# A minibinder for a Chryseobacterium DUF4369 protein

The surface covered by this binder combined β-strand, loops and a short stretch of helix, with hydrophobic side chains lying among acidic and basic ones. It belonged to a DUF4369 domain-containing protein from an unclassified Chryseobacterium, and the sequence used may be just one domain of it.

Target sequence: MKKILLSSMLIVSCLAFGQKIKLKDDKVYVDDKECLSYKSKVSVRNSFFTLDGKPVFYIDVIIVDSKLGVDGSYEKVSFADSEEISTTRNEYSRKAIILQLIEMGVIENCKFNPDRIKDYVKRYNQNFEKSIVRHSY

Starting binder, 88 residues: GSKFFIFYFEDNYLRAKEFDDEKEAKEFQKKLDEEFKKEKEEKEPDPDEIKYRLDILLAAAIIIAKKYPKVKGIYIAPAHVVLEVEDN

Predicted starting complex, target first:
């Protein structure tokens, strides 16, 4: 067997993590399948729901306003059925966050799995909110 | 006098740049417009992600606007937002 087979396995692995996420008409699609619905209020609060209307998670954008003016923002991911939160610098799109939730098994086959929330937070949380507080004047 | 704020993303980080001089503000807008055109030529942007990012920039502009007695205008471009206020 040739080393090409090993390279093909690596390519397949990368494609498995590259699922297509689309946000359109208040719906979240995963590989062209309706998975969630969402609402975006005044662009700073995004609420995500199962298709039957149960809230599951939120993406909030927090704009940093200090004595030096507006400089920066961060994203806060929170959950309807958990007190866990993840705060990160504004590094990820909503699609990227949804892909992370799928990767960690919080969303699996378009179903929400709250038992995986702590693993997601452990992996992705930067505690960015606490970092900003330490640098405030 | 007028004061200008331009809100934009730099490496996925929200930035606000302040200008007292309209010429300098317009030159910076041209730079941002050129950068967006270049990015668009490489990859057609997702309209939903454009809207999401502009909504964030507008929210930032509103935060600053509330600190001034008179807002002269808010101007929305494809990849940035400009706030013009009356400075005292």

The binder's second helix lay across target S43, V61, I63, D65 and the S93–K95 segment, while its second strand met target V70–S73 and R89. All structures and binding outcomes here were computed, and none was measured. Each step mutated the current lead and was compared with it.

## Step 1: Y13Q

Binder Y13, on the second strand, rested against target R89. Y13Q seemed to help predicted binding and became the current lead.

Glutamine found no stable partner, but binder D48 and Y52 reached target L23 and E75, and binder R53 hydrogen-bonded to the backbone of target Y92. Removing the ring may have let the helix settle differently, although the local contacts did not explain the gain.

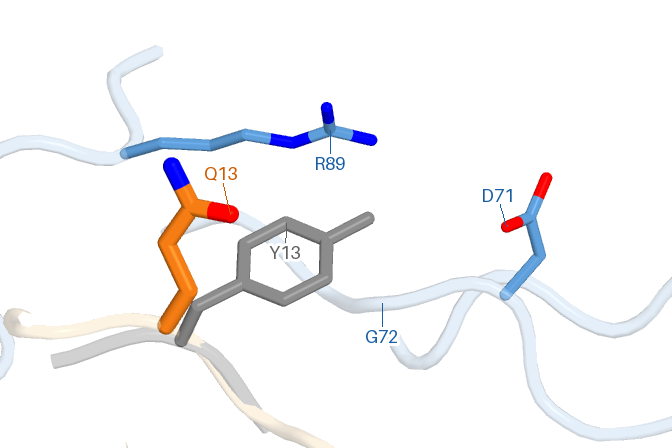
Y13Q near target D71, G72 and R89, with the old side chain gray, the new one orange and target residues blue. Dashes in these pictures mark polar contacts in a single prediction; the discussion ignores those that don't recur across predictions.

## Step 2: E49K and K67E

On the second helix, binder E49 hydrogen-bonded to target S93 and touched K95. Binder K67 formed a salt bridge with target D65 and a hydrogen bond to the S66 backbone. The pair appeared severely detrimental to modelled binding and was dropped.

The variant could not be placed reliably on the target. Each reversal would put like charges together, so repulsion was plausible, but neither mutation could be blamed alone.

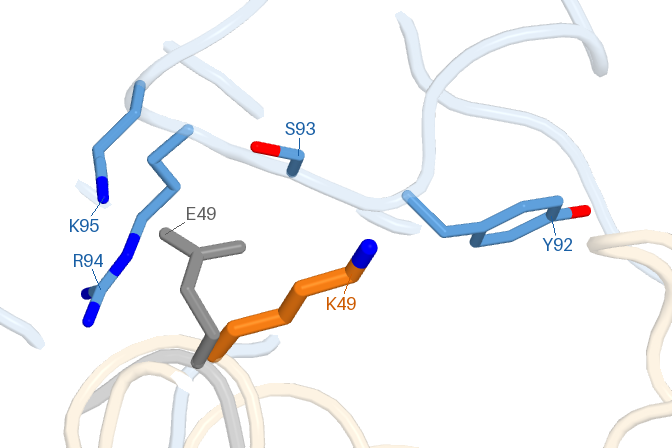
E49K, with the variant laid onto the earlier design's pose, beside target Y92, S93, R94 and K95.

## Step 3: A16S

Binder A16, on the second strand, had no lasting target contact in the current lead. With A16S, predicted affinity rose, and the mutation was carried forward.

Serine nestled against target V70 and hydrogen-bonded to its backbone, while its own backbone bonded to target D71. Binder F7, L14 and I64 gained contacts with target V70, Y92 and D65, respectively, though D48 and Y52 gave some up. A small hydroxyl probably helped fasten the strand to this loop, where exposed backbone offered polar partners.

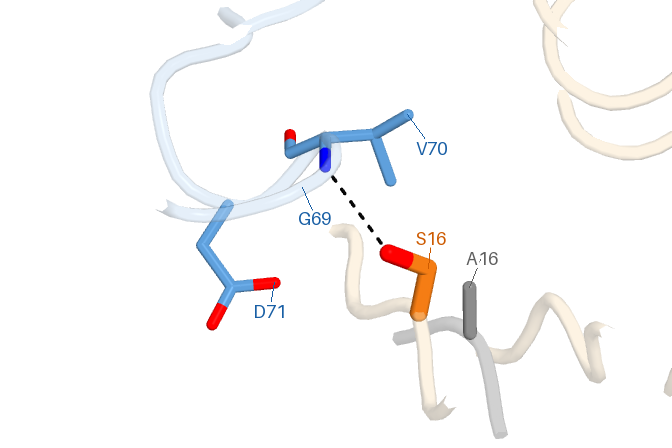
A16S beside target G69, V70 and D71.

## Step 4: I6V and K67R

Binder I6, on the first strand, made no consistent target contact, while K67 leaned on target D65 and formed a salt bridge with it. With both mutations, the binder was predicted to bind more avidly, and it became the current lead.

V6 likewise had no steady partner, and R67 kept the salt bridge. Arginine's guanidinium group pairs well with a carboxylate, but a subtle effect of valine within the binder was also possible, so the credit stayed with the pair.

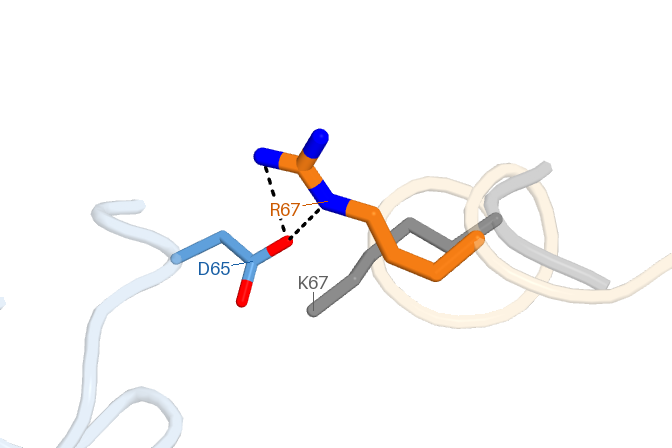
K67R beside target D65.

## Step 5: D46R

Binder D46, in the loop before the second helix, formed a salt bridge with target K95. D46R seemed to hurt predicted binding badly and was discarded.

Arginine found no lasting partner and the binder shifted. Its second strand gained contacts with target I63, G72 and S73, while F9 and L14 left target Y92. Trading attraction to K95 for a like charge probably unsettled this end of the interface.

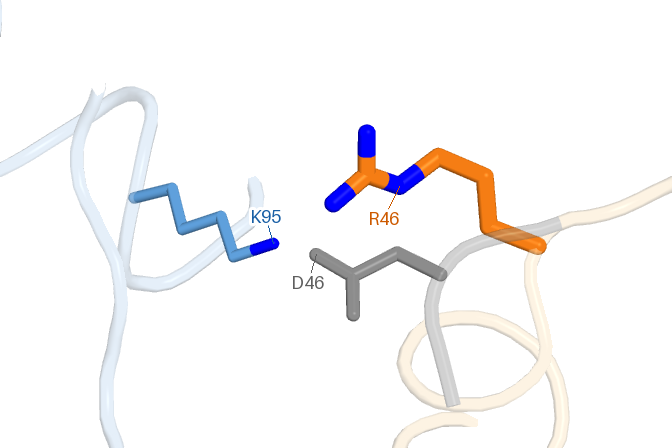
D46R beside target K95.

## Step 6: I56R

Binder I56, midway along the second helix, sat against target V61 and Y92. I56R appeared highly detrimental to computed binding and was not kept.

No dependable binding arrangement emerged. A long, charged side chain was probably a poor substitute for isoleucine between these largely hydrophobic neighbours, since burying a charge means stripping away its water.

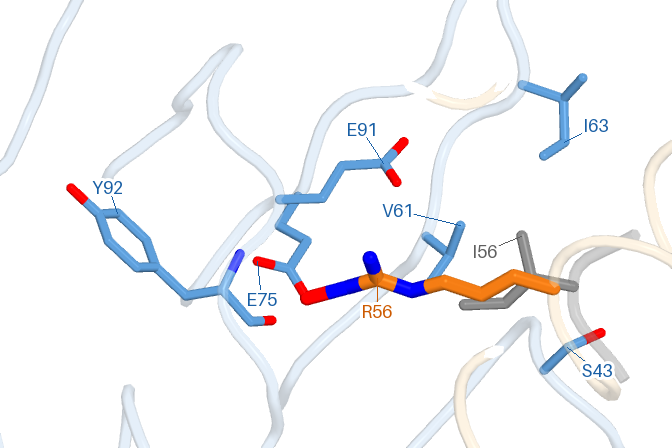
I56R among target S43, V61, I63, E75, E91 and Y92.

## Step 7: R53E

Binder R53, on the same helix, hydrogen-bonded to the backbone of target E91 and Y92. With R53E, predicted affinity fell steeply, so arginine stayed.

Glutamate held no steady contact. Binder D48 lost its salt bridge to target R94, and binder Y52 traded its hydrogen bond with target E75 for one with target N46. Arginine can donate hydrogen bonds to backbone carbonyls and glutamate cannot, which likely freed the loop. Repulsion from target E91 may have contributed.

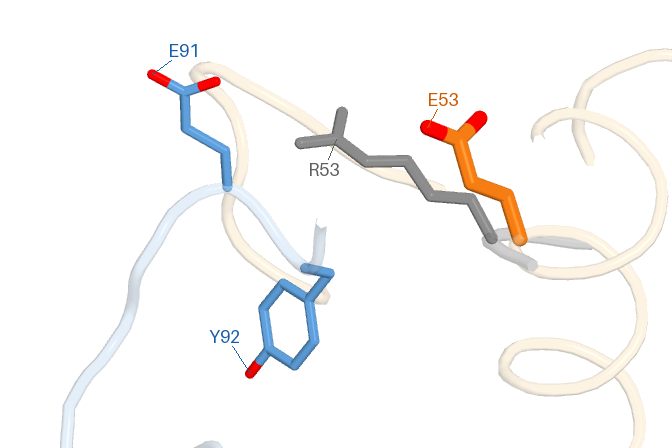
R53E beside target E91 and Y92.

## Step 8: D46E

This mutation lengthened binder D46, the partner of target K95, by one methylene. The resulting binder was expected to bind far less avidly and was set aside.

The salt bridge survived, and only the packing of binder E49 against target S93 was lost, too little to explain so large a drop. Charge alone was apparently insufficient, and aspartate's shorter reach may have suited the loop.

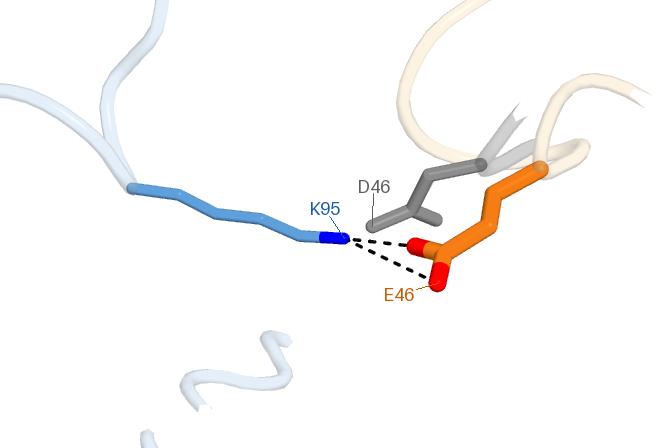
D46E beside target K95.

## Step 9: S16G and Y52W

Binder S16 hydrogen-bonded to target V70 and D71. Binder Y52, on the second helix, lay among target S43, V61, Y92, S93 and R94 and hydrogen-bonded to E75. Together, the mutations seemed to hurt modelled binding greatly, and neither was kept.

G16 merely grazed target L68. W52 retained target V61, S93 and R94 but lost S43, Y92 and E75. Binder F9 and L14 also left target Y92. Both mutations removed a bonding hydroxyl, and either or both could have caused the decline.

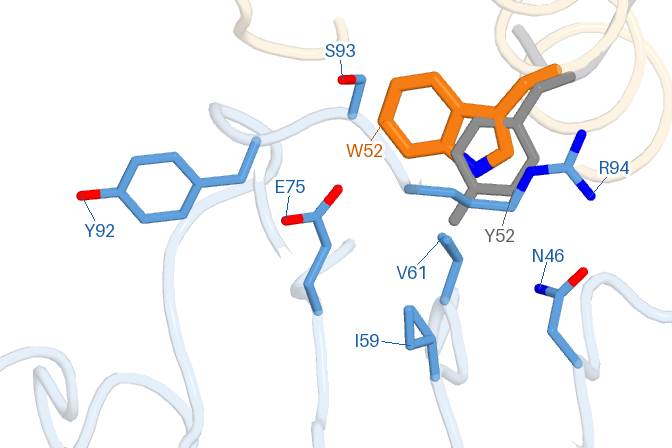
Y52W among target N46, I59, V61, E75, Y92, S93 and R94.

## Step 10: Y52H

Here binder Y52, with its broad packing and its bond to target E75, was changed alone. Y52H appeared strongly detrimental to predicted binding and was dropped.

Histidine kept only a hydrogen bond to target S43, and binder R53 let go of the backbone of target Y92. Tyrosine probably suited the site by offering both a broad ring and a hydroxyl that reached E75, a combination that histidine and tryptophan lack.

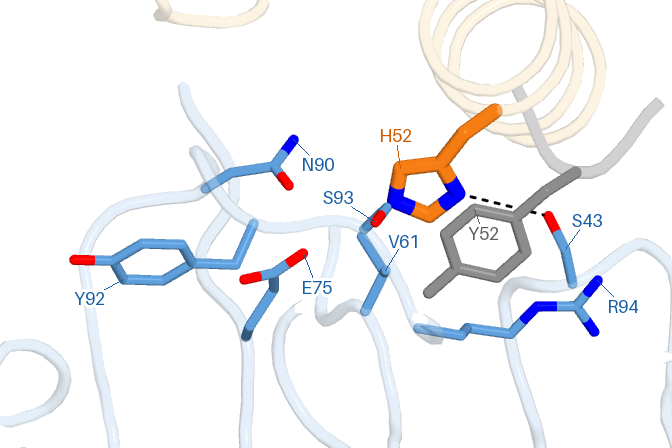
Y52H among target S43, V61, E75, N90, Y92, S93 and R94.

## Step 11: I56K

Lysine replaced binder I56, which lay against target V61 and Y92. Computed affinity fell sharply, and the current lead stood.

K56 still touched target V61 and formed salt bridges with target E75 and E91, but it lost Y92, as did binder F9 and L14. As with arginine, the likely cost was disrupting a hydrophobic cluster, which new salt bridges did not repay.

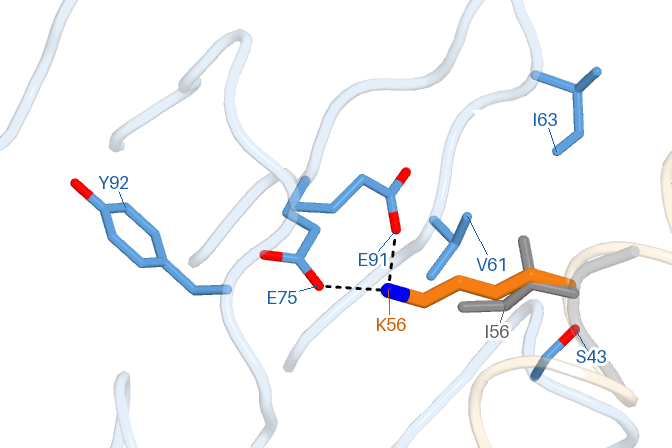
I56K among target S43, V61, I63, E75, E91 and Y92.

## Step 12: Q13D and S16G

Binder Q13 only brushed target R89, N90 and Y92, while S16 was bonded to target V70 and D71. With these mutations, the binder was predicted to bind much less avidly, and both were discarded.

D13 gained a salt bridge to target R89, but G16 had no stable contact, and binder L14 and R53 lost their hold on target Y92. Glycine's flexibility and missing hydroxyl made it a suspect, although S16G was never tested alone.

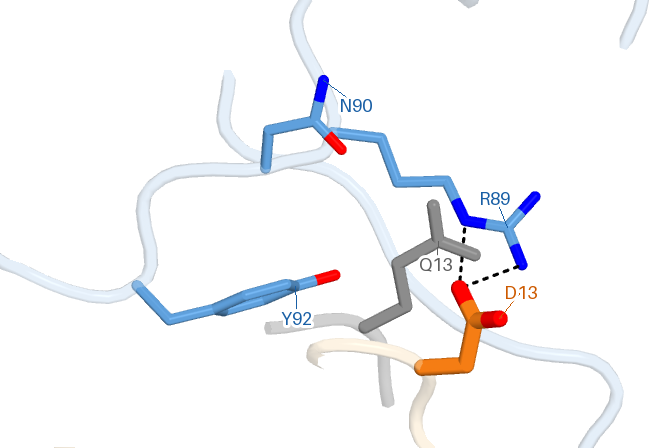
Q13D beside target R89, N90 and Y92.

## Step 13: E49Y

Binder E49 rested on target S93 and hydrogen-bonded to it. E49Y seemed to hurt predicted binding substantially and was not carried forward.

Tyrosine lay against target E91 and S93 without that hydrogen bond. The second strand rearranged much as it had with D46R, and binder F9 and L14 left target Y92. An acid probably fitted better than a bulky ring beside this positively charged segment.

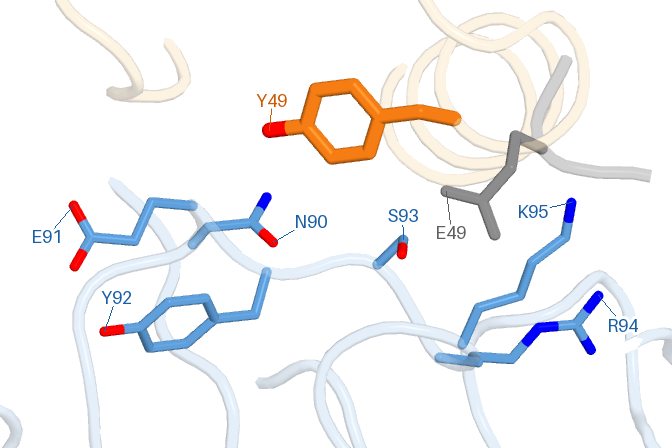
E49Y near target N90, E91, Y92, S93, R94 and K95.

## Step 14: Q13N

This mutation shortened binder Q13, which lightly touched target R89, N90 and Y92, while keeping its amide. Q13N appeared very detrimental to computed binding, so glutamine remained.

Asparagine just skimmed target R89, and the contacts did not account for the size of the loss. Asparagine and aspartate both tend to suit β-strands less well than glutamine, which may have mattered here.

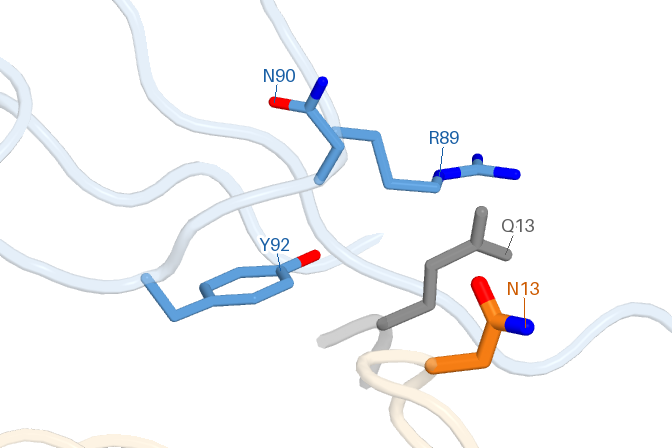
Q13N beside target R89, N90 and Y92.

## Step 15: L14F and R67K

Binder L14, on the second strand, touched target V70 and Y92, and binder R67 paired with target D65. With both mutations, predicted affinity fell, though less steeply than in the preceding step, and the pair was dropped.

F14 kept leucine's partners and added target S73, while K67 preserved the salt bridge. However, binder S16 lost its bond to target D71, and binder I64 left target V70. The larger ring may have nudged that loop, but its effect could not be separated from lysine's.

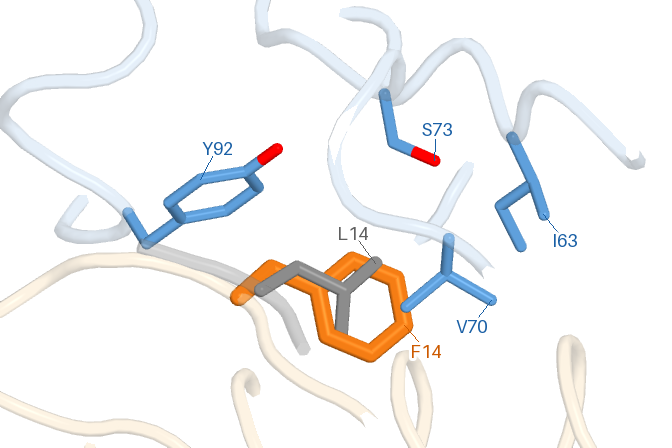
L14F among target I63, V70, S73 and Y92.

## Step 16: N12D

Binder N12, in the turn before the second strand, lay against target N90. With N12D, the binder was expected to bind far less avidly, so asparagine stayed.

Aspartate touched target E91 instead. The two side chains are nearly the same size, so placing a negative charge beside another was the likely problem.

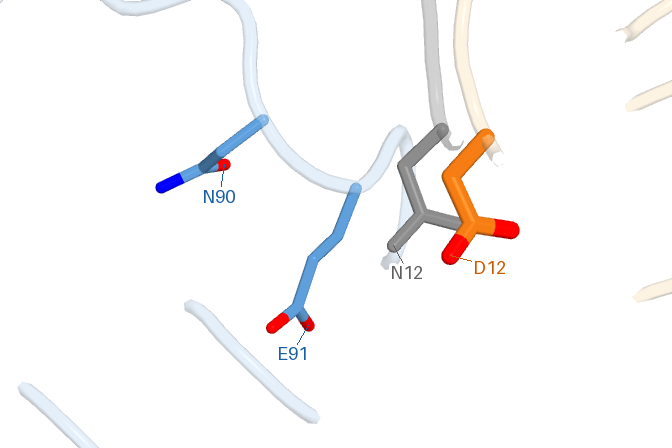
N12D beside target N90 and E91.

## The final design

The best design was the lead from step 4, carrying I6V, Y13Q, A16S and K67R. It was predicted to bind far better than the starting binder, with a confidently modelled interface.

Final sequence: GSKFFVFYFEDNQLRSKEFDDEKEAKEFQKKLDEEFKKEKEEKEPDPDEIKYRLDILLAAAIIIAKRYPKVKGIYIAPAHVVLEVEDN

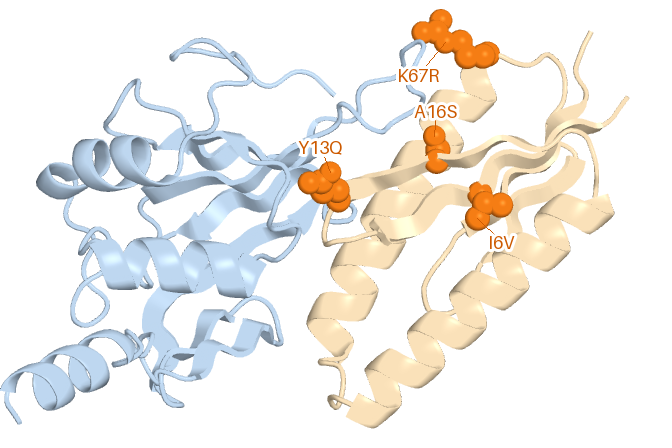
The whole final complex, with the target pale blue, the binder pale orange and side chains that differ from the start shown as orange spheres.

## What this target wants from a binder

The predictions favored a hydrophobic centre around target V61, V70 and Y92, covered by binder F7, F9, L14, Y52 and I56. Position 56 preferred a branched, nonpolar side chain, and position 52 a tyrosine able to reach target E75.

Around that centre, they favored binder D46 and D48 facing target K95 and R94, E49 bonding to target S93, and a positive residue at 67 facing target D65. Target backbone offered further anchors, at V70 for binder S16 and at E91 and Y92 for binder R53. Neutral amides, N12 and Q13, suited the binder's approach to target R89 and N90.

The models argued against positive charge at binder positions 46 and 56, acids at 12 and 53, and a bulky ring at 49. Even conservative changes in length at 13 and 46 were costly, and a new salt bridge was no sign of better predicted binding when the packing around target Y92 was lost.